# Substitutions in a minibinder against a Leucoagaricus Y3-like protein

The target is the glycan binding protein Y3-like domain-containing protein from Leucoagaricus.

Target sequence: MFKAIVLATLASIALARTPPVLTCATTGVGPARSCEQFICDFCSGVSQAQPVSNGESGGACYNLPNAGRNCLFSAFNSGNATGAPDQAACNVALWTVAGGCDLGGIGVMDWAPSAFTFSLKPRTGICSMGS

Starting minibinder sequence: MKKLKFKPKEFSEEEKKILIEVFGLTEEDIKKTPLLSSFINKNGNPIIAFRFYDKDKPDSLGLIQILKNPKYPKVLFRIFKTEESLEEALKKIK

The two are predicted to dock like this:
């Protein structure tokens, strides 16, 4: 017989998905929302890339269509285990940073399988100069 | 343990520009930042490995990969704590 325990388990899963903890930049350029277009590509790439060790990071810098600006993304492994950042956690954290931190910032997911910290910084300048 | 496996090199003007634009280094930082390896990998992508001087995390190692013909105009990077981690990463992208 299907029991309330199963329903309570499903509710617990939903409750375990708390919002990211944000630390917003107080200086720099914005708007961070202009970087939203790259979030899915970054999170897909870093979650499928080579594993990241404790205290190390992987990232990417994207040129905005508006000349002279870029978006700098980073995933930092604050945990003890070597691994790749969780793609879903990366997306949720960075979308929340972009919407909640006009000058960019850091987002941390406490429910993610790995202890990664995600950052987004809108910046001046060009990342890529080559063809 | 053993000595460092990488020896510093002079940065090219293009490499300096990448370090300034991607990592926000100053010209003075670049003078202090040894280039450890620079080459074009099997896929035609320029690869730059260097000792990254970060005030908050001194003695870090950086790896930059410039993607030729990427879907988005982007530059990939990794930050490492040890030469062993950097060497393992370099083996996979040669």
């Amino acid at each position: 017989m299907f029991k309330a325990i199963v329903l309570a388990t499903l509710a617990s899963i939903a409750l375990a998905r708390t919002p990211p903890v944000l630390t917003c930049a107080t200086t720099g350029v914005g708007p961070a929302r202009s970087c939203e277009q790259f979030i899915c590509d970054f999170c897909s790439g870093v979650s499928q890339a080579q594993p990241v060790s404790n205290g190390e990071s992987g990232g990417a810098c994207y040129n905005l269509p508006n000349a002279g600006r870029n978006c700098l993304f980073s995933a930092f492994n604050s945990g003890n285990a070597t691994g790749a950042p969780d793609q879903a956690a990366c997306n949720v954290a960075l979308w929340t940073v972009a919407g909640g931190c006009d000058l960019g910032g850091i987002g941390v997911m406490d429910w993610a399988p790995s202890a990664f910290t995600f950052s987004l910084k809108p910046r001046t300048g060009i990342c890529s100069m080559g063809s | 343990m053993k000595k460092l496996k990488f020896k510093p090199k002079e940065f090219s003007e293009e490499e300096k520009k990448i370090l300034i634009e991607v990592f926000g280094l100053t010209e003075e930082d670049i003078k202090k930042t040894p280039l450890l390896s620079s080459f074009i990998n099997k896929n035609g992508n320029p690869i730059i490995a260097f000792r990254f001087y970060d005030k908050d995390k001194p003695d870090s190692l950086g790896l930059i990969q410039i993607l030729k013909n990427p879907k988005y105009p982007k530059v990939l990077f990794r930050i490492f704590k040890t030469e062993e981690s950097l060497e393992e990463a370099l083996k996979k992208i040669k």

Every structure here is modeled, and every verdict on binding is a prediction from a computed interface score, not a measurement.

1. What happens when the binder takes Glu21→Lys in helix 1 and Ser85→Arg in helix 3? Predicted binding is stronger than for the starting design. Lys21 keeps the backbone hydrogen bond to target Arg123, and its contact with target Ile126 spreads to Gly125 and Cys127. Where Ser85 offers a hydrogen bond to target Glu56, the longer, positive Arg85 forms a salt bridge, and it also hydrogen-bonds to the target's Ser53 and Pro51 backbone. Binder Arg78 gains a salt bridge to the same glutamate, while binder Lys81 loses some contacts. Better charge pairing is a plausible cause, though the two substitutions cannot be credited separately. Both carry forward in the current lead.

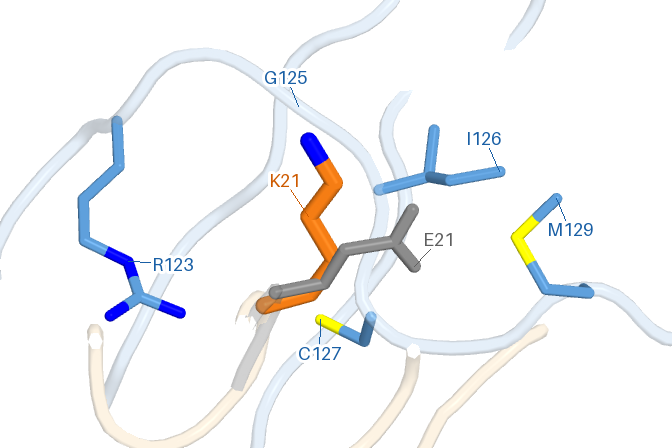
Glu21→Lys, with the old side chain in gray, the new one in orange, and target Arg123, Gly125, Ile126, Cys127 and Met129 in blue. Only one of the repeated predictions is pictured each time, with dashes for its possible hydrogen bonds; the text goes by what most predictions agree on, which may be fewer bonds.

2. How does the current lead respond to two loop substitutions, Tyr72→Phe and Lys81→Tyr? Computed binding goes down, and neither is kept. Phe72 rests against target Phe38, Asp41 and Tyr62, just as the tyrosine does. Tyr81 keeps the lysine's contact with target Gly55 and adds one with Glu56. These contacts do not explain the decline, although removing a hydroxyl and a positive charge near acidic target residues may play a part.

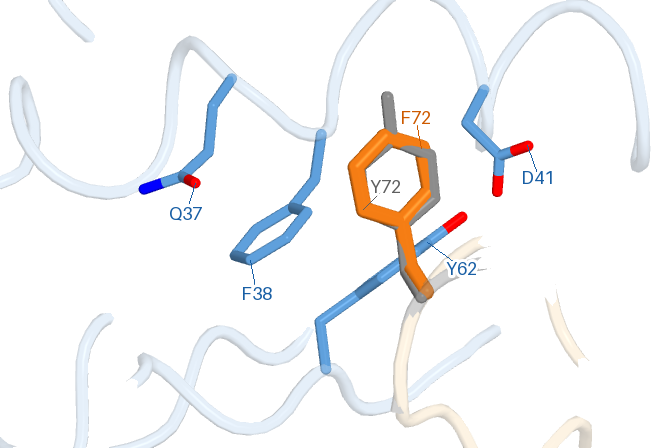
Tyr72→Phe beside target Gln37, Phe38, Asp41 and Tyr62.

3. What about Arg78→Lys in strand 4, together with Lys81→Ile in the following loop? This design is far inferior by the score and is set aside. In the current lead, Arg78 forms a salt bridge with target Glu56 and hydrogen-bonds to the target backbone at Gln50, Pro51 and Ser57, while Lys81 lies against target Gly55. The model cannot place the variant on the target reliably, so its contacts are unknown. Lysine keeps the charge but may be unable to replace the hydrogen bonds of arginine's broad guanidinium group. The isoleucine could also contribute.

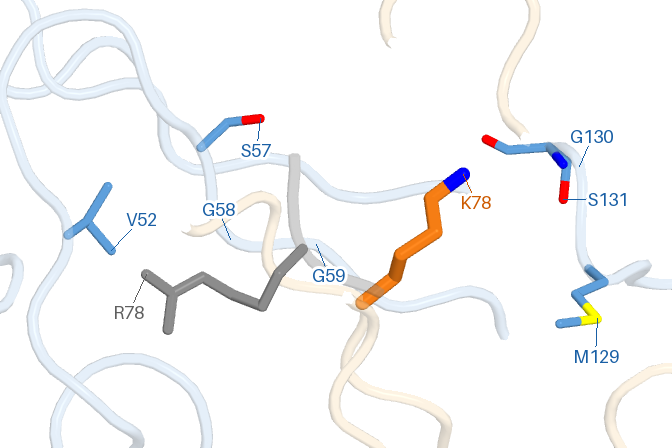
Arg78→Lys, shown with target residues including Val52, Ser57, Gly58 and Gly59.

4. What do two tyrosines in helix 3, Arg85→Tyr and Glu88→Tyr, do? They make predicted binding much weaker, so the current lead stands. Tyr85 still leans on target Glu56, but the salt bridge is gone, along with the hydrogen bonds to target Pro51 and Ser53. Binder position 88 only grazes target Gln50 with either side chain. That makes the loss of the arginine the likelier cause, though this trial does not isolate it.

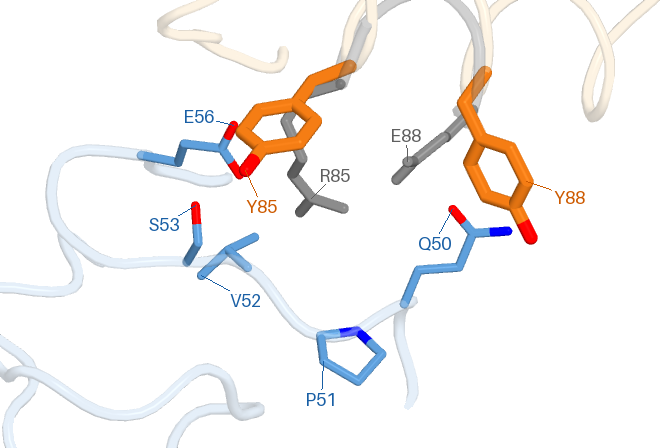
Arg85→Tyr and Glu88→Tyr with target Gln50, Pro51, Val52, Ser53 and Glu56.

5. How do Pro70→Gly in a loop and Leu90→Val in helix 3 fare? Computed binding goes up, and both join the current lead. Neither position makes lasting contact with the target, before or after. Elsewhere, binder Pro73 loses its backbone hydrogen bond and packing with target Asn63, and binder Arg85 loses its packing against target Glu56 while keeping the salt bridge. The contacts therefore leave the gain unexplained. A more flexible loop or a smaller helix side chain might let the binder settle differently, but that is conjecture.

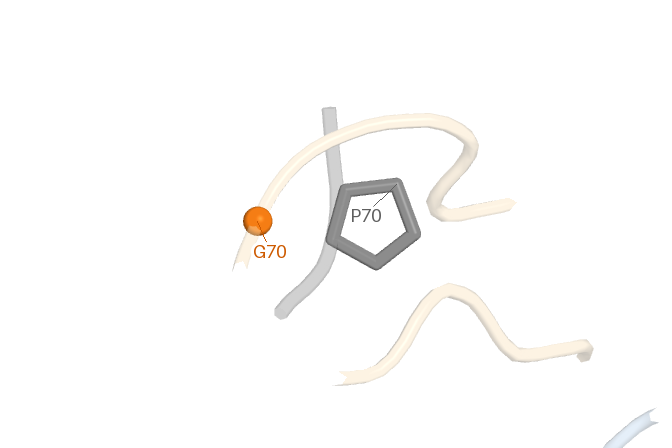
Pro70→Gly, with no target residue near enough to be drawn.

6. What does Arg85→Tyr in helix 3 do on its own? The design is much less likely to bind, by the model, and arginine stays. The tyrosine only brushes target Gln50, Ser53 and Glu56, replacing none of the arginine's polar bonds. Binder Arg78 also loses its salt bridge to target Glu56 and its hydrogen bonds to the target backbone at Pro51 and Ser57. Here the large drop belongs to a single substitution, and it suggests that Arg85 both grips this acidic patch and helps hold Arg78 in place.

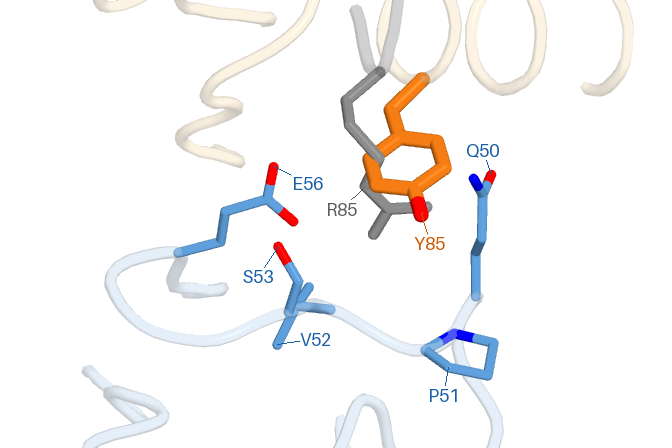
Arg85→Tyr with target Gln50, Pro51, Val52, Ser53 and Glu56.

7. What is the effect of Ile18→Lys in helix 1? It is predicted to be harmful and is dropped. Ile18 sits against target Ser128, near the end of the target chain, whereas Lys18 finds no consistent partner on the target. A branched hydrophobic side chain probably fits this spot better than a flexible, charged one that prefers water.

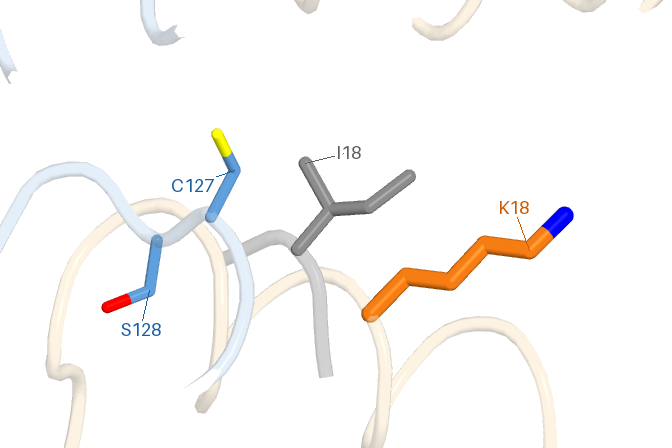
Ile18→Lys near target Cys127 and Ser128.

8. What follows from Gly24→Glu, in the loop after helix 1? The result is superior by the score and becomes the current lead. Glycine has no side chain and makes no sustained contact here, but Glu24 forms salt bridges with target Lys121 and Arg123. Binder Val22 also gains a backbone hydrogen bond to that arginine, and binder Glu14 meets target Gly130, while binder Val75 and Ile79 give up some packing. The likely reason for the gain is that a negative charge now complements a basic patch on the target.

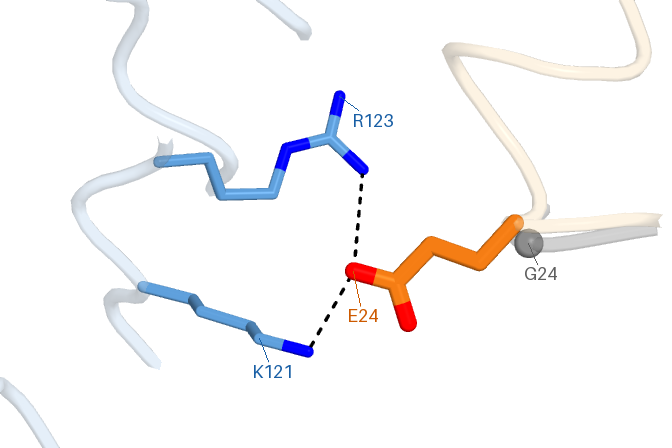
Gly24→Glu with target Lys121 and Arg123.

9. How do two charge reversals, Lys21→Glu in helix 1 and Lys74→Asp in strand 4, turn out? Predicted binding is weaker, and both lysines remain. Glu21 keeps the backbone bond to target Arg123 but exchanges contacts with target Thr124 and Ile126 for one with Cys127. Asp74 loses the lysine's salt bridge to target Asp41 and its packing with Tyr62, instead hydrogen-bonding to target Cys61 and Asn63. Binder Glu14, Ile18 and Ile66 also lose packing against the target's tail. Giving up the charge pair with target Asp41 plausibly costs more than the new bonds return, but either substitution could be responsible.

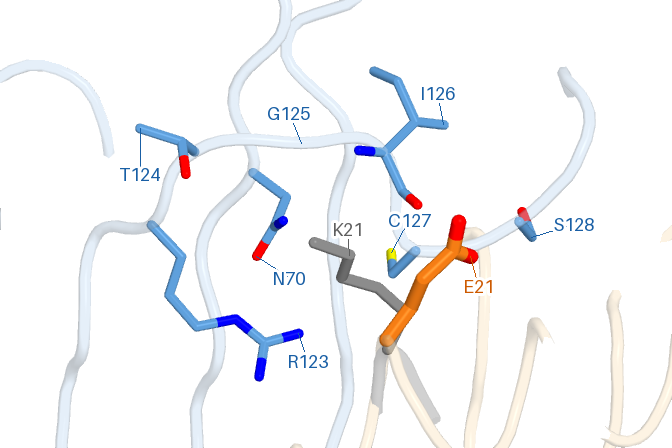
Lys21→Glu with target Asn70 and the stretch from Arg123 to Ser128.

10. Where does the design go with Glu24→Met in the loop and Ile79→Val in strand 4? Its computed binding goes down, leaving the current lead unchanged. Neutral Met24 cannot form the salt bridges to target Lys121 and Arg123, and makes only glancing contact with target Leu72 and Arg123. Nearby, binder Lys21 and Val22 lose hydrogen bonds to target Thr124 and Arg123, respectively. Val79 preserves the backbone bond to target Ser57. The result fits a need for negative charge at position 24, though the smaller valine may have a cost too.

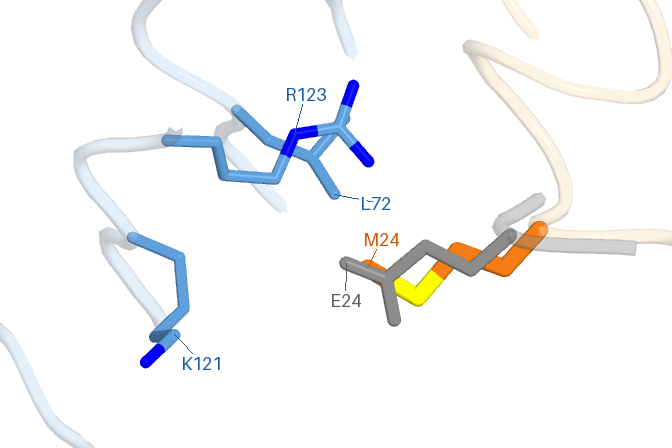
Glu24→Met with target Leu72, Lys121 and Arg123.

11. What comes of Ile79→Arg in strand 4 with Lys81→Ser in the next loop? The pair is inferior by the score and is not carried forward. Arg79 holds the same backbone bond to target Ser57 and adds nothing through its side chain. Ser81 trades the lysine's contact with target Gly55 for hydrogen bonds and packing with Glu56. Farther away, binder Val22 loses its bond to target Arg123, and binder Pro73 parts from target Met129. One reading is that the binder shifts, gaining locally at the expense of other parts of the interface.

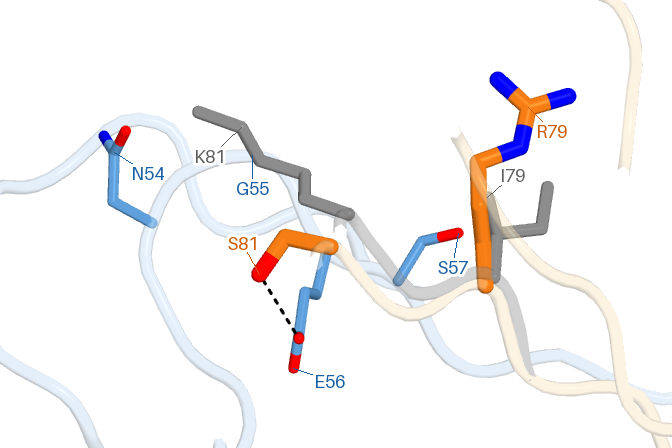
Lys81→Ser and Ile79→Arg with target Asn54, Gly55, Glu56 and Ser57.

12. How does strand 4 take Phe77→Leu and Phe80→Ala? Computed binding goes down sharply, and both phenylalanines are retained. Leu77 keeps the backbone bond and packing with target Gly59 but no longer reaches target Ala60 or Leu72. Phe80 lies against target Gln50 and Glu56, whereas Ala80 scarcely meets the glutamate. Binder Pro73 and Val75 also lose contact with target Met129. Broad aromatic rings probably cover surface that smaller side chains leave open, although each ring's share is unknown.

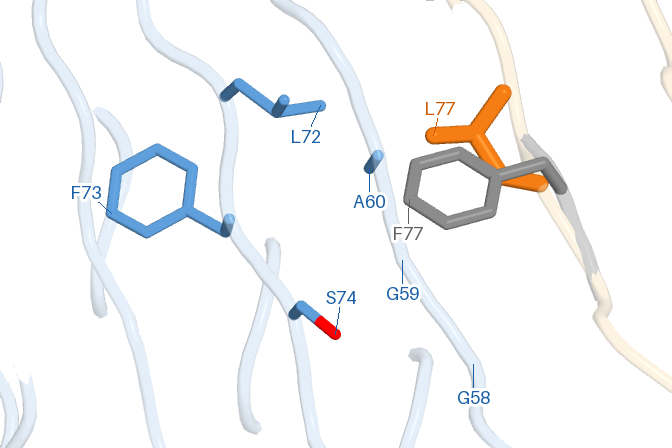
Phe77→Leu with target residues including Gly59, Ala60, Leu72 and Ser74.

13. What does Leu76→Phe do in the same strand? It is predicted to be harmless, with about the same result as the current lead, which keeps its leucine. Leu76 only skims target Gly59 and Ala60. Phe76 reaches target Ala49, and binder Ile18 picks up a contact with target Met129. The added packing brings no clear benefit, perhaps because position 76 lies at the margin of the interface.

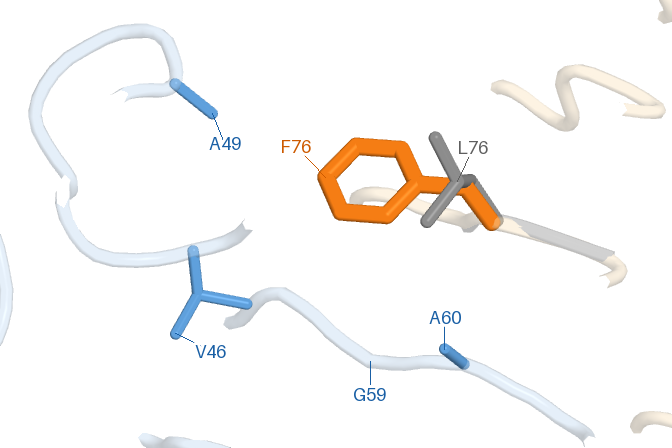
Leu76→Phe with target Val46, Ala49, Gly59 and Ala60.

14. What is the outcome of Ile18→Met in helix 1 plus Ile79→Glu in strand 4? Predicted binding is far weaker, and both are discarded. Position 18 moves its contact from target Ser128 to Met129, while Glu79 keeps the backbone bond to target Ser57. Binder Val75 and Lys81 gain contacts, but binder Glu14, Val22 and Pro73 lose theirs with target Gly130, Arg123 and Met129, respectively. Glutamate favors strands less than isoleucine and might be repelled by target Glu56, though its effect cannot be separated from the methionine's.

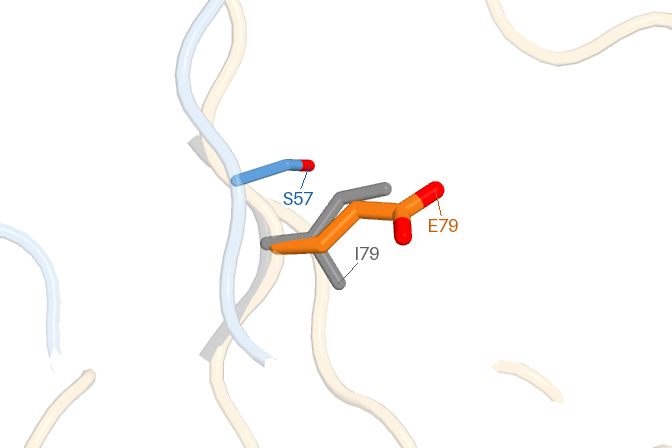
Ile79→Glu beside target Ser57.

15. How does Ile79→Asn fare alone? By the model, this design is less likely to bind, so isoleucine stays. Asn79 keeps the backbone bond to target Ser57 and even adds another hydrogen bond to that residue. Yet binder Pro73 loses contact with target Met129 and, as in every trial that changes position 79, binder Val22 loses its bond to target Arg123. Isoleucine may serve to shape and position strand 4, a role that an extra hydrogen bond would not replace.

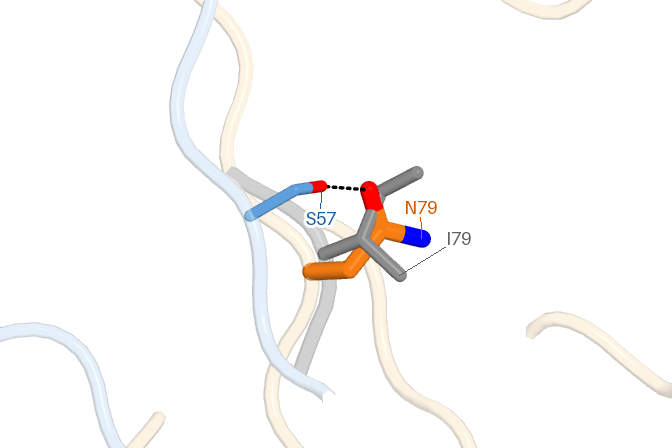
Ile79→Asn beside target Ser57.

16. What results from the neighboring strand 4 substitutions Val75→Met and Leu76→Gln? Together they are predicted to be harmful, and neither is adopted. Met75 retains the backbone bond to target Cys61, but its side chain lies against target Cys127 and Ser128 in place of Met129. Binder Pro73 also loses its hold on that target methionine. Gln76, like leucine, makes only faint contact with target Gly59 and Ala60. Lost hydrophobic packing or a less stable strand could account for the decline.

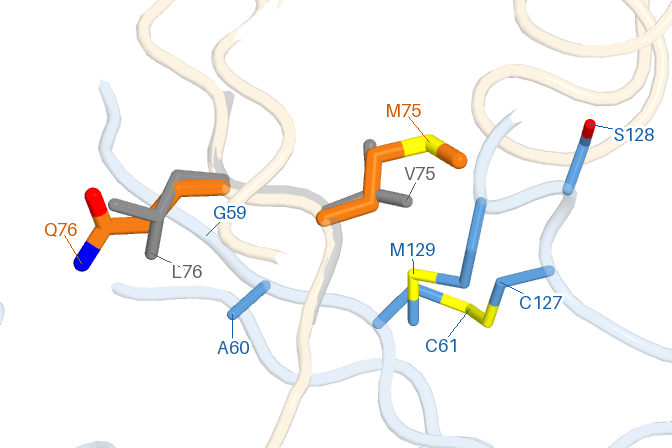
Val75→Met and Leu76→Gln with target Gly59, Ala60, Cys61, Cys127, Ser128 and Met129.

The best design overall is the one from trial 8, carrying Glu21→Lys, Gly24→Glu, Pro70→Gly, Ser85→Arg and Leu90→Val. Its predicted binding is much stronger than that of the starting design, and its interface is modeled with confidence.

Final sequence: MKKLKFKPKEFSEEEKKILIKVFELTEEDIKKTPLLSSFINKNGNPIIAFRFYDKDKPDSLGLIQILKNGKYPKVLFRIFKTEERLEEAVKKIK

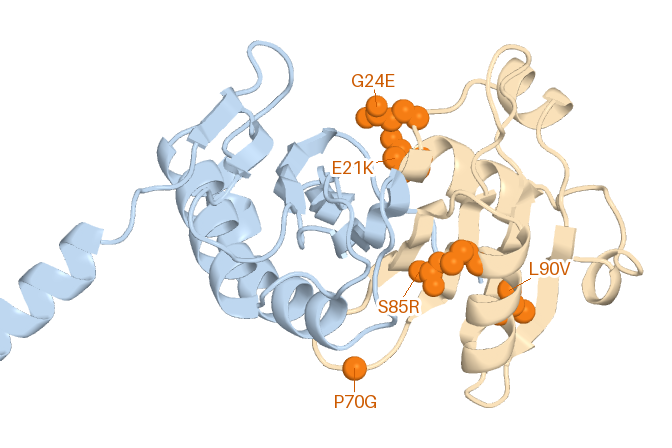
The whole final complex, with the target in pale blue, the binder in pale orange and the side chains that differ from the start as orange spheres.

The predictions favor a binder that pairs a strand with the target's own, with binder Val75, Phe77 and Ile79 making backbone hydrogen bonds to target Cys61, Gly59 and Ser57, respectively. Along that strand they favor branched hydrophobic side chains at 75 and 79 and aromatic rings at 77 and 80, though of these only position 79 is tested alone. The target's tail, around Ser128 and Met129, appears to suit nonpolar partners such as binder Ile18, Ile66 and Pro73.

Around this core, the predictions favor matched charges: binder arginines at 78 and 85 for target Glu56 and the nearby backbone, and a binder glutamate at 24 for target Lys121 and Arg123. Single substitutions support Arg85 and Glu24 directly. Evidence from paired substitutions also favors binder Lys74 opposite target Asp41, and binder Lys21 beside target Thr124 and Ile126.

The changes to avoid, by the model, are tyrosine at binder position 85, lysine at 18, polar or charged residues at 79, shrinking both aromatic rings on the strand, and removing or reversing the matched charges. An added contact does not by itself mean stronger predicted binding, so each substitution is best judged by what happens across the whole interface.